# Fitting a Minibinder to a Methionine-Rich Surface

How does a small helical protein grip a surface made largely of flexible, oily side chains? That was the problem posed by this site on a DUF3617 domain-containing protein from an unclassified Sphingopyxis. Its helices and strands presented many methionines, which adapt to neighboring shapes but offer few directional bonds, while charged residues and a proline-rich loop lay nearby.

Target sequence: MLAIASSLVLAACGDKAAKDGETASNEPPELRQPGSWGQKIEIVKLEGDDVTPEAKAQMQQMFSMLSGMTVCLTPEAAKQEDMAKNLSDMGSKGENCTFDKKVFSGKTVDFSATCKGDAGKTMKMSATGTSGATAQDITMTILANKADGSKEGEMVMRITAERKGECGPNDITPPAPAAKS

Starting binder, 71 residues: MYTEKELEIREEFKEIVLDLIEKQPQSKKNPEEYLLILKFLFYGFLNSNPIIRMADEVLKEILEEVERRRK

Every structure and binding outcome here was computed, not measured. Each round applied one or two replacements to the best binder so far, the incumbent, and was judged against it.

## Round 1: S27N/K39V

Binder S27, in helix 2, grazed target D50, while K39, in helix 3, rested against target M90. S27N/K39V, applied to this binder, yielded a looser predicted binder, and the starting design remained the incumbent. The variant could not be placed reliably, so its contacts offered no explanation. Valine is short and a mediocre helix former, but either replacement could have been responsible.

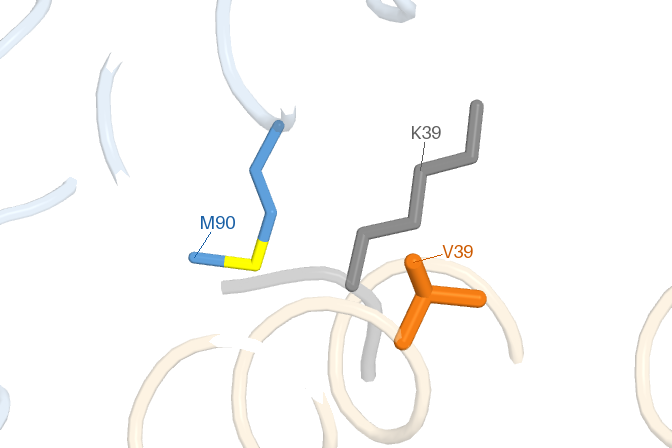
K39V beside target M90, with the old side chain gray, the new one orange and the target's residues blue. These views use one predicted model apiece and draw its polar contacts as dashes; some don't hold up in repeat predictions, and the text doesn't count them.

## Round 2: Q24S/N49F

Binder Q24, in a loop, lay against target A55. N49, in helix 4, only skimmed target R32, A77 and E81. Carrying Q24S/N49F, the modeled complex appeared about as stable as the incumbent's, and the pair was not kept.

F49 reached target L66, M69 and V71, but S24 largely let go of A55, and binder P50 and I51 lost target A77 and V71, respectively. The new packing may simply have replaced the old.

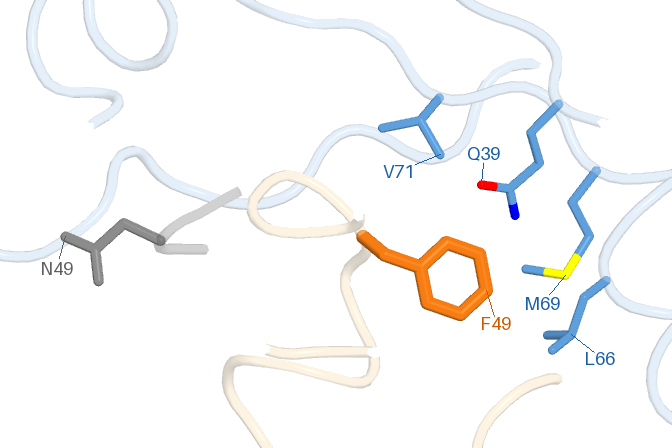
N49F with target Q39, L66, M69 and V71, the old binder laid onto the new pose.

## Round 3: G44V/I51Y

Binder G44, in helix 3, sat in faint contact with target M83 and L87, and I51, in helix 4, met target V71. As a result of G44V/I51Y, predicted affinity decreased, and the incumbent stayed. No dependable pose emerged. Both replacements added bulk, so crowding at either position was a possible cause.

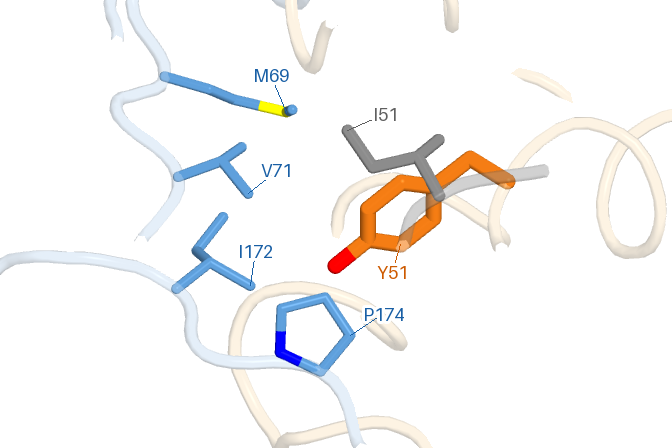
I51Y with target M69, V71, I172 and P174, the variant laid onto the earlier design's pose.

## Round 4: F42T

Binder F42, in helix 3, leaned on target L66. When F42T was modeled, the stability of the complex was essentially unaffected, and the incumbent was retained. The ring seemed dispensable, although the variant's placement was too uncertain to show what threonine did instead.

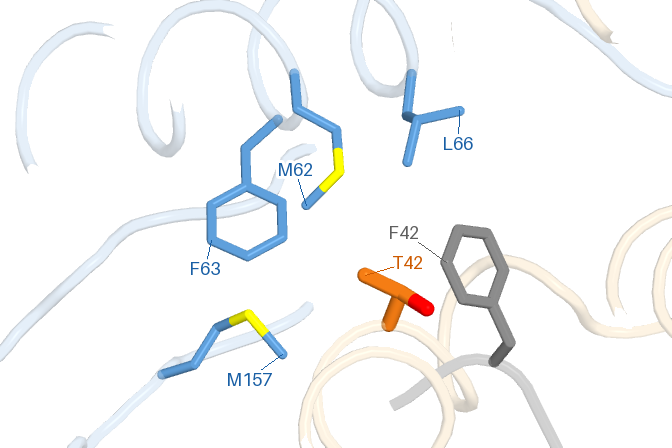
F42T with target M62, F63, L66 and M157.

## Round 5: E6Q/I16F

In binder helix 1, E6 contacted target I172 and I16 contacted target M62. Our calculations indicated that E6Q/I16F disfavored complex formation, so it was dropped. Without a trustworthy pose the cause remained open: the pair both removed a charge and introduced a rigid ring beside a target helix.

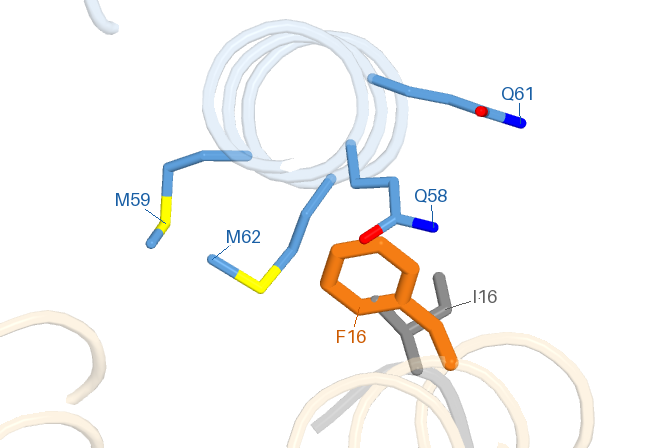
I16F with target Q58, M59, Q61 and M62.

## Round 6: L20I/N49P

Binder L20, in helix 1, packed against target A55 and Q58, while N49 still made only glancing contacts from helix 4. In the L20I/N49P variant, predicted recognition of the target was far better, and it became the incumbent.

I20 now met target Q58 and M59, and P49 settled on target A77. Elsewhere, binder L41 gained target I41, F45 gained target F111, and Y43 hydrogen-bonded to target K93, although binder Q26 and F40 gave up some contacts. Proline restricts the backbone and often suits the start of a helix, so it may have steadied helix 4. Neither replacement was tested alone, so the gain belonged to the pair.

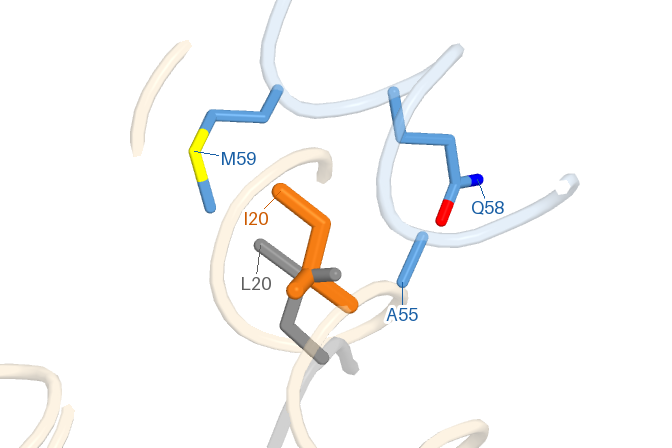
L20I with target A55, Q58 and M59.

## Round 7: Q26W

Binder Q26, in helix 2, touched target D50 and hydrogen-bonded to target E152. Q26W, applied to this binder, yielded a tighter predicted binder and was carried forward.

W26 kept a hydrogen bond to E152 and lay against both acidic residues. Nearby, binder Q24 and P25 engaged target T52, and K29 formed a salt bridge with target D50. Tryptophan probably suited this polar patch because it combines a hydrogen-bond donor with a broad packing face.

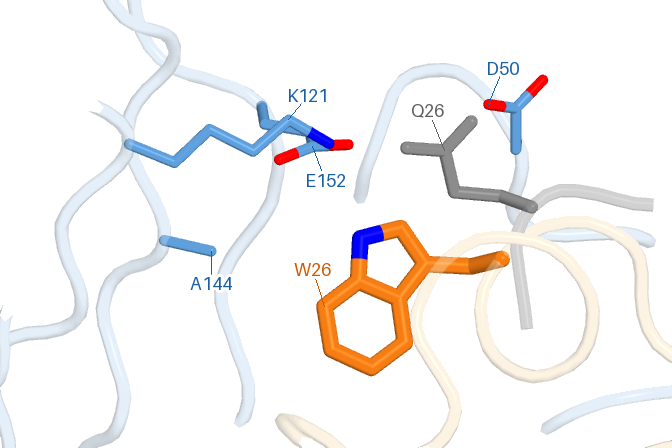
Q26W with target D50, K121, A144 and E152.

## Round 8: P50H

Binder P50, in helix 4, sat against P174 in the target's proline-rich loop. Carrying P50H, the computed complex appeared about as stable as the incumbent's, so proline stayed. H50 reached both target P174 and P175, but binder Y2 lost P175 and E6 lost its hydrogen bond to the backbone of target T173. These shifts may have canceled out.

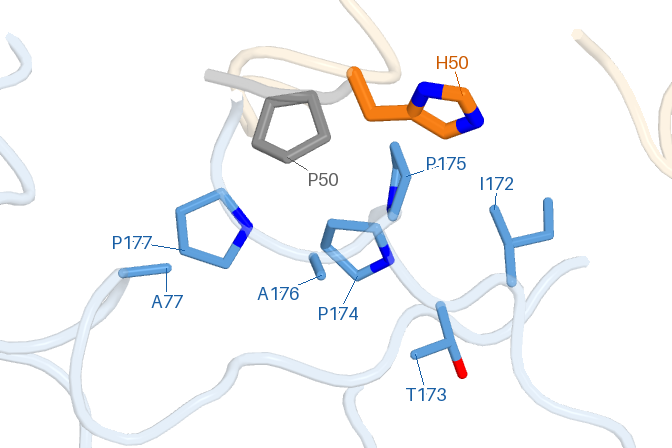
P50H with target A77 and the loop from I172 to P177.

## Round 9: F13N

Binder F13, in helix 1, nestled among target M62, M65 and L66. As a result of F13N, expected affinity decreased, and phenylalanine was kept. N13 merely brushed M65, and binder L38 lost target M62. A small, polar amide was probably unable to cover the oily patch that the ring had buried.

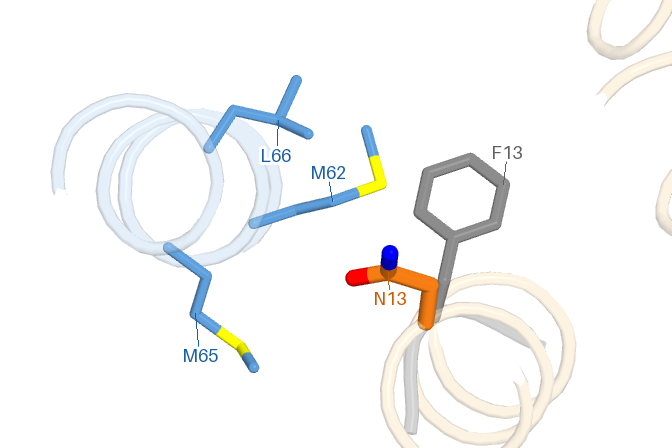
F13N with target M62, M65 and L66.

## Round 10: L36E/F42E

In binder helix 3, L36 packed against target E95, C115, M123 and M125, whereas F42 by now only grazed target L66. When L36E/F42E was modeled, the complex was strongly destabilized, and the incumbent stood.

Neither glutamate held a steady target contact, and binder W26 lost its hold on target E152. Burying a carboxylate among nonpolar groups is costly, and target E95 may also have repelled E36. The earlier tolerance of F42T cast suspicion on position 36, but threonine is uncharged, so F42E could not be cleared.

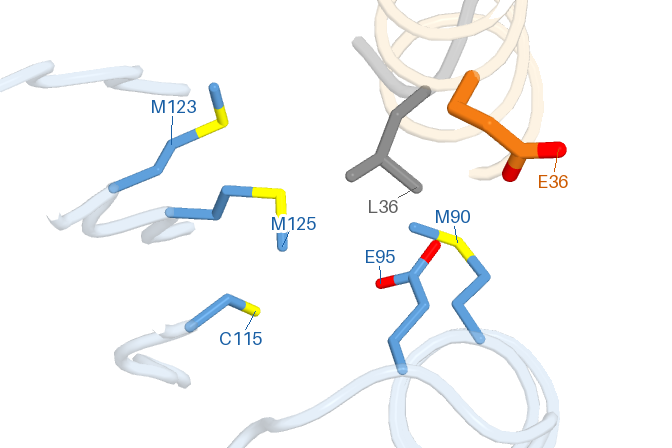
L36E with target M90, E95, C115, M123 and M125.

## Round 11: I16K/N47G

Binder I16, in helix 1, rested on target M62, and the loop residue N47 lightly touched target R32, E81, M83 and N86. Our calculations indicated that I16K/N47G favored complex formation, making this variant the incumbent.

K16 spanned target M62 and M65. G47 made little contact itself, but the backbone of binder Y43 gained a hydrogen bond to target N86. Lysine's hydrocarbon stem can lie along methionines while its charge stays in water, and glycine may have eased the turn before helix 4. Their contributions could not be separated.

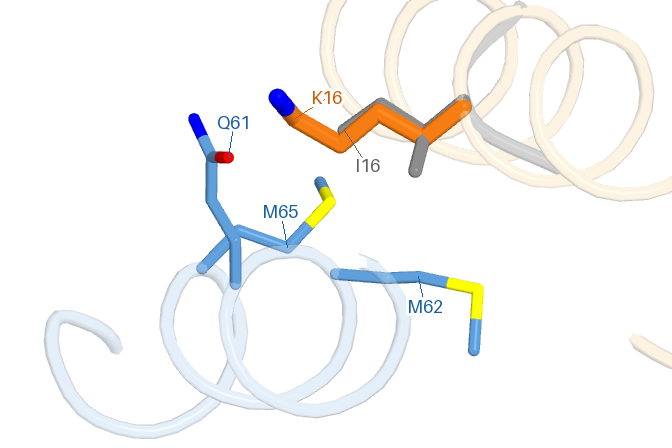
I16K with target Q61, M62 and M65.

## Round 12: K29R

Binder K29, in helix 2, formed a salt bridge with target D50. In the K29R variant, modeled recognition was intact but no better, so lysine remained. R29 bridged to both target D50 and E152, yet also approached the positive target K121, and binder W26 lost D50. Repulsion and lost packing plausibly offset the added bridge.

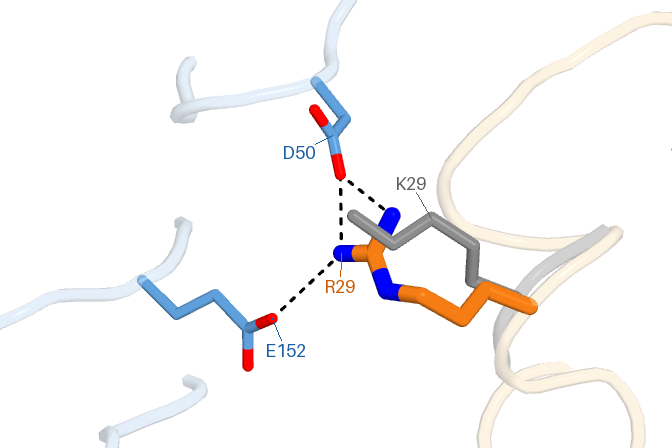
K29R with target D50 and E152.

## Round 13: I37V/P50F

Binder I37, in helix 3, contacted the target's strand residues M123, I142 and M155. P50, in helix 4, now fitted against target A77 and the stretch from P174 to P177. I37V/P50F yielded a looser predicted binder and was set aside.

The shorter V37 no longer reached M155, and F50 traded the proline's broad contact for target I172. Binder M1, Y2 and E6 also lost contacts with that loop. Poorer packing at either site could have explained the decline.

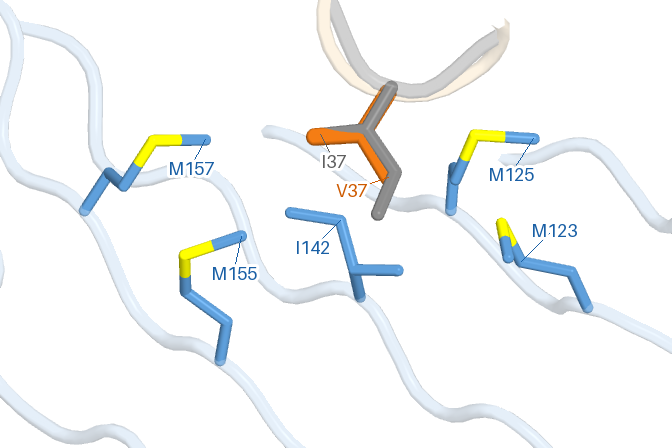
I37V with target M123, M125, I142, M155 and M157.

## Round 14: E6Q/P49L

Binder E6, in helix 1, touched target I172 and hydrogen-bonded to the backbone of target T173. P49, in helix 4, met target Q80 and P177. Carrying E6Q/P49L, the predicted complex appeared less stable, leaving the incumbent in place.

Q6 kept the packing but lost the hydrogen bond, and L49 only skimmed target N86. A weaker grip on the target's proline-rich loop was the likely cause. E6Q had now appeared in two unfavorable pairs, though never alone.

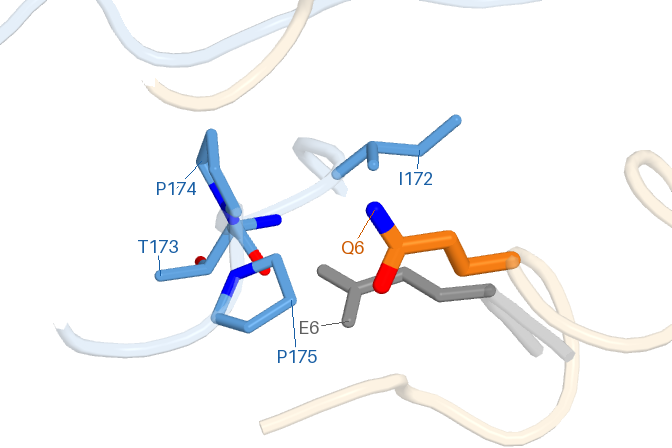
E6Q with target I172, T173, P174 and P175.

## Round 15: K16R/F40V

Binder K16, in helix 1, lay along target M62 and M65. F40, in helix 3, filled a pocket that included target L87, M90, F111, M125 and M140. With K16R/F40V, computed affinity held, and the incumbent was unchanged.

R16 kept the same partners, while V40 retained only the pocket's methionines. Binder L41 gained target M157 but lost target I41. The contacts did not explain why giving up so much packing cost so little.

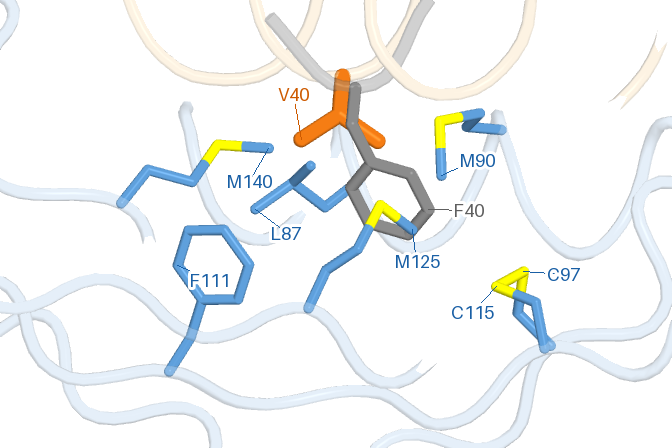
F40V with target L87, M90, C97, F111, C115, M125 and M140.

## Round 16: I20M/K39M

Binder I20, in helix 1, contacted target Q58, M59 and M62. K39, in helix 3, lay on target M90 and formed a salt bridge with target E95. When I20M/K39M was modeled, stability was about unaffected, and the pair was not adopted. M20 covered target A55, Q58 and M59, and M39 kept M90 without the bridge, suggesting that the charge at position 39 was not essential.

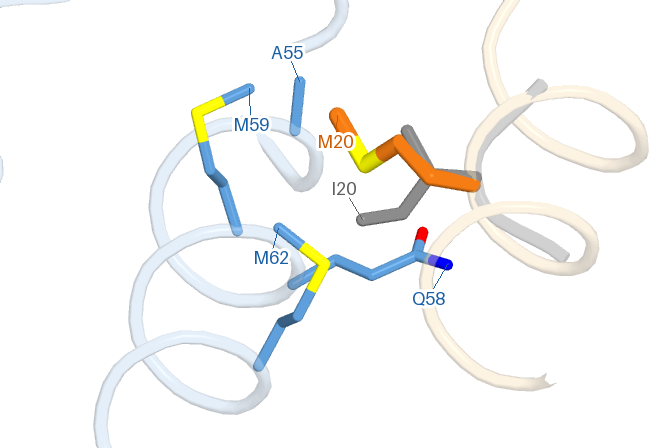
I20M with target A55, Q58, M59 and M62.

## The final design and what this target wants

The best design was the incumbent from round 11, carrying I16K/L20I/Q26W/N47G/N49P. It was predicted to bind far better than the start, with a confidently modeled interface.

Final sequence: MYTEKELEIREEFKEKVLDIIEKQPWSKKNPEEYLLILKFLFYGFLGSPPIIRMADEVLKEILEEVERRRK

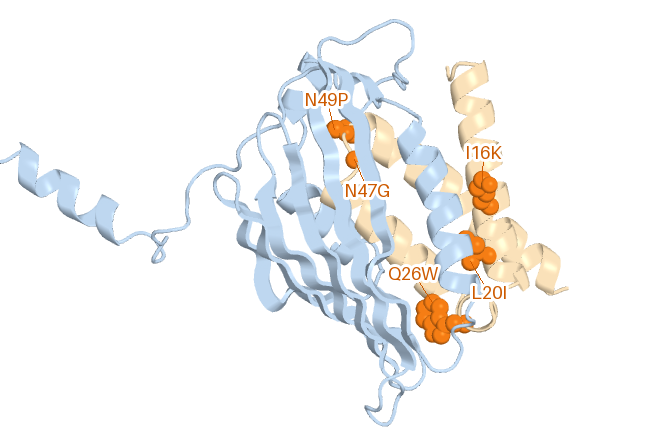
The whole final complex, with the target pale blue, the binder pale orange and the side chains that differ from the start as orange spheres.

The predictions favored a nonpolar center. Binder F13 covered the methionines of a target helix, while L36, I37, F40, L41 and F45 met the target's strands. Beside that helix, the models accepted long, flexible lysine or arginine at binder position 16, and isoleucine or methionine at 20.

Around this center, they favored tryptophan at 26 against target D50 and E152, the only gain traced to a single replacement, with a positive residue nearby at 29. Glycine at 47 and proline at 49 each belonged to a favored pair, and binder E6, P49 and P50 held the target's proline-rich loop.

The predictions argued against a small polar residue at 13 and, most strongly, glutamates at 36 and 42 together. They also disfavored combined bulk at 44 and 51, and pairs that loosened the hold on the proline-rich loop. Added contacts alone were an unreliable guide, since they often came at the expense of existing ones.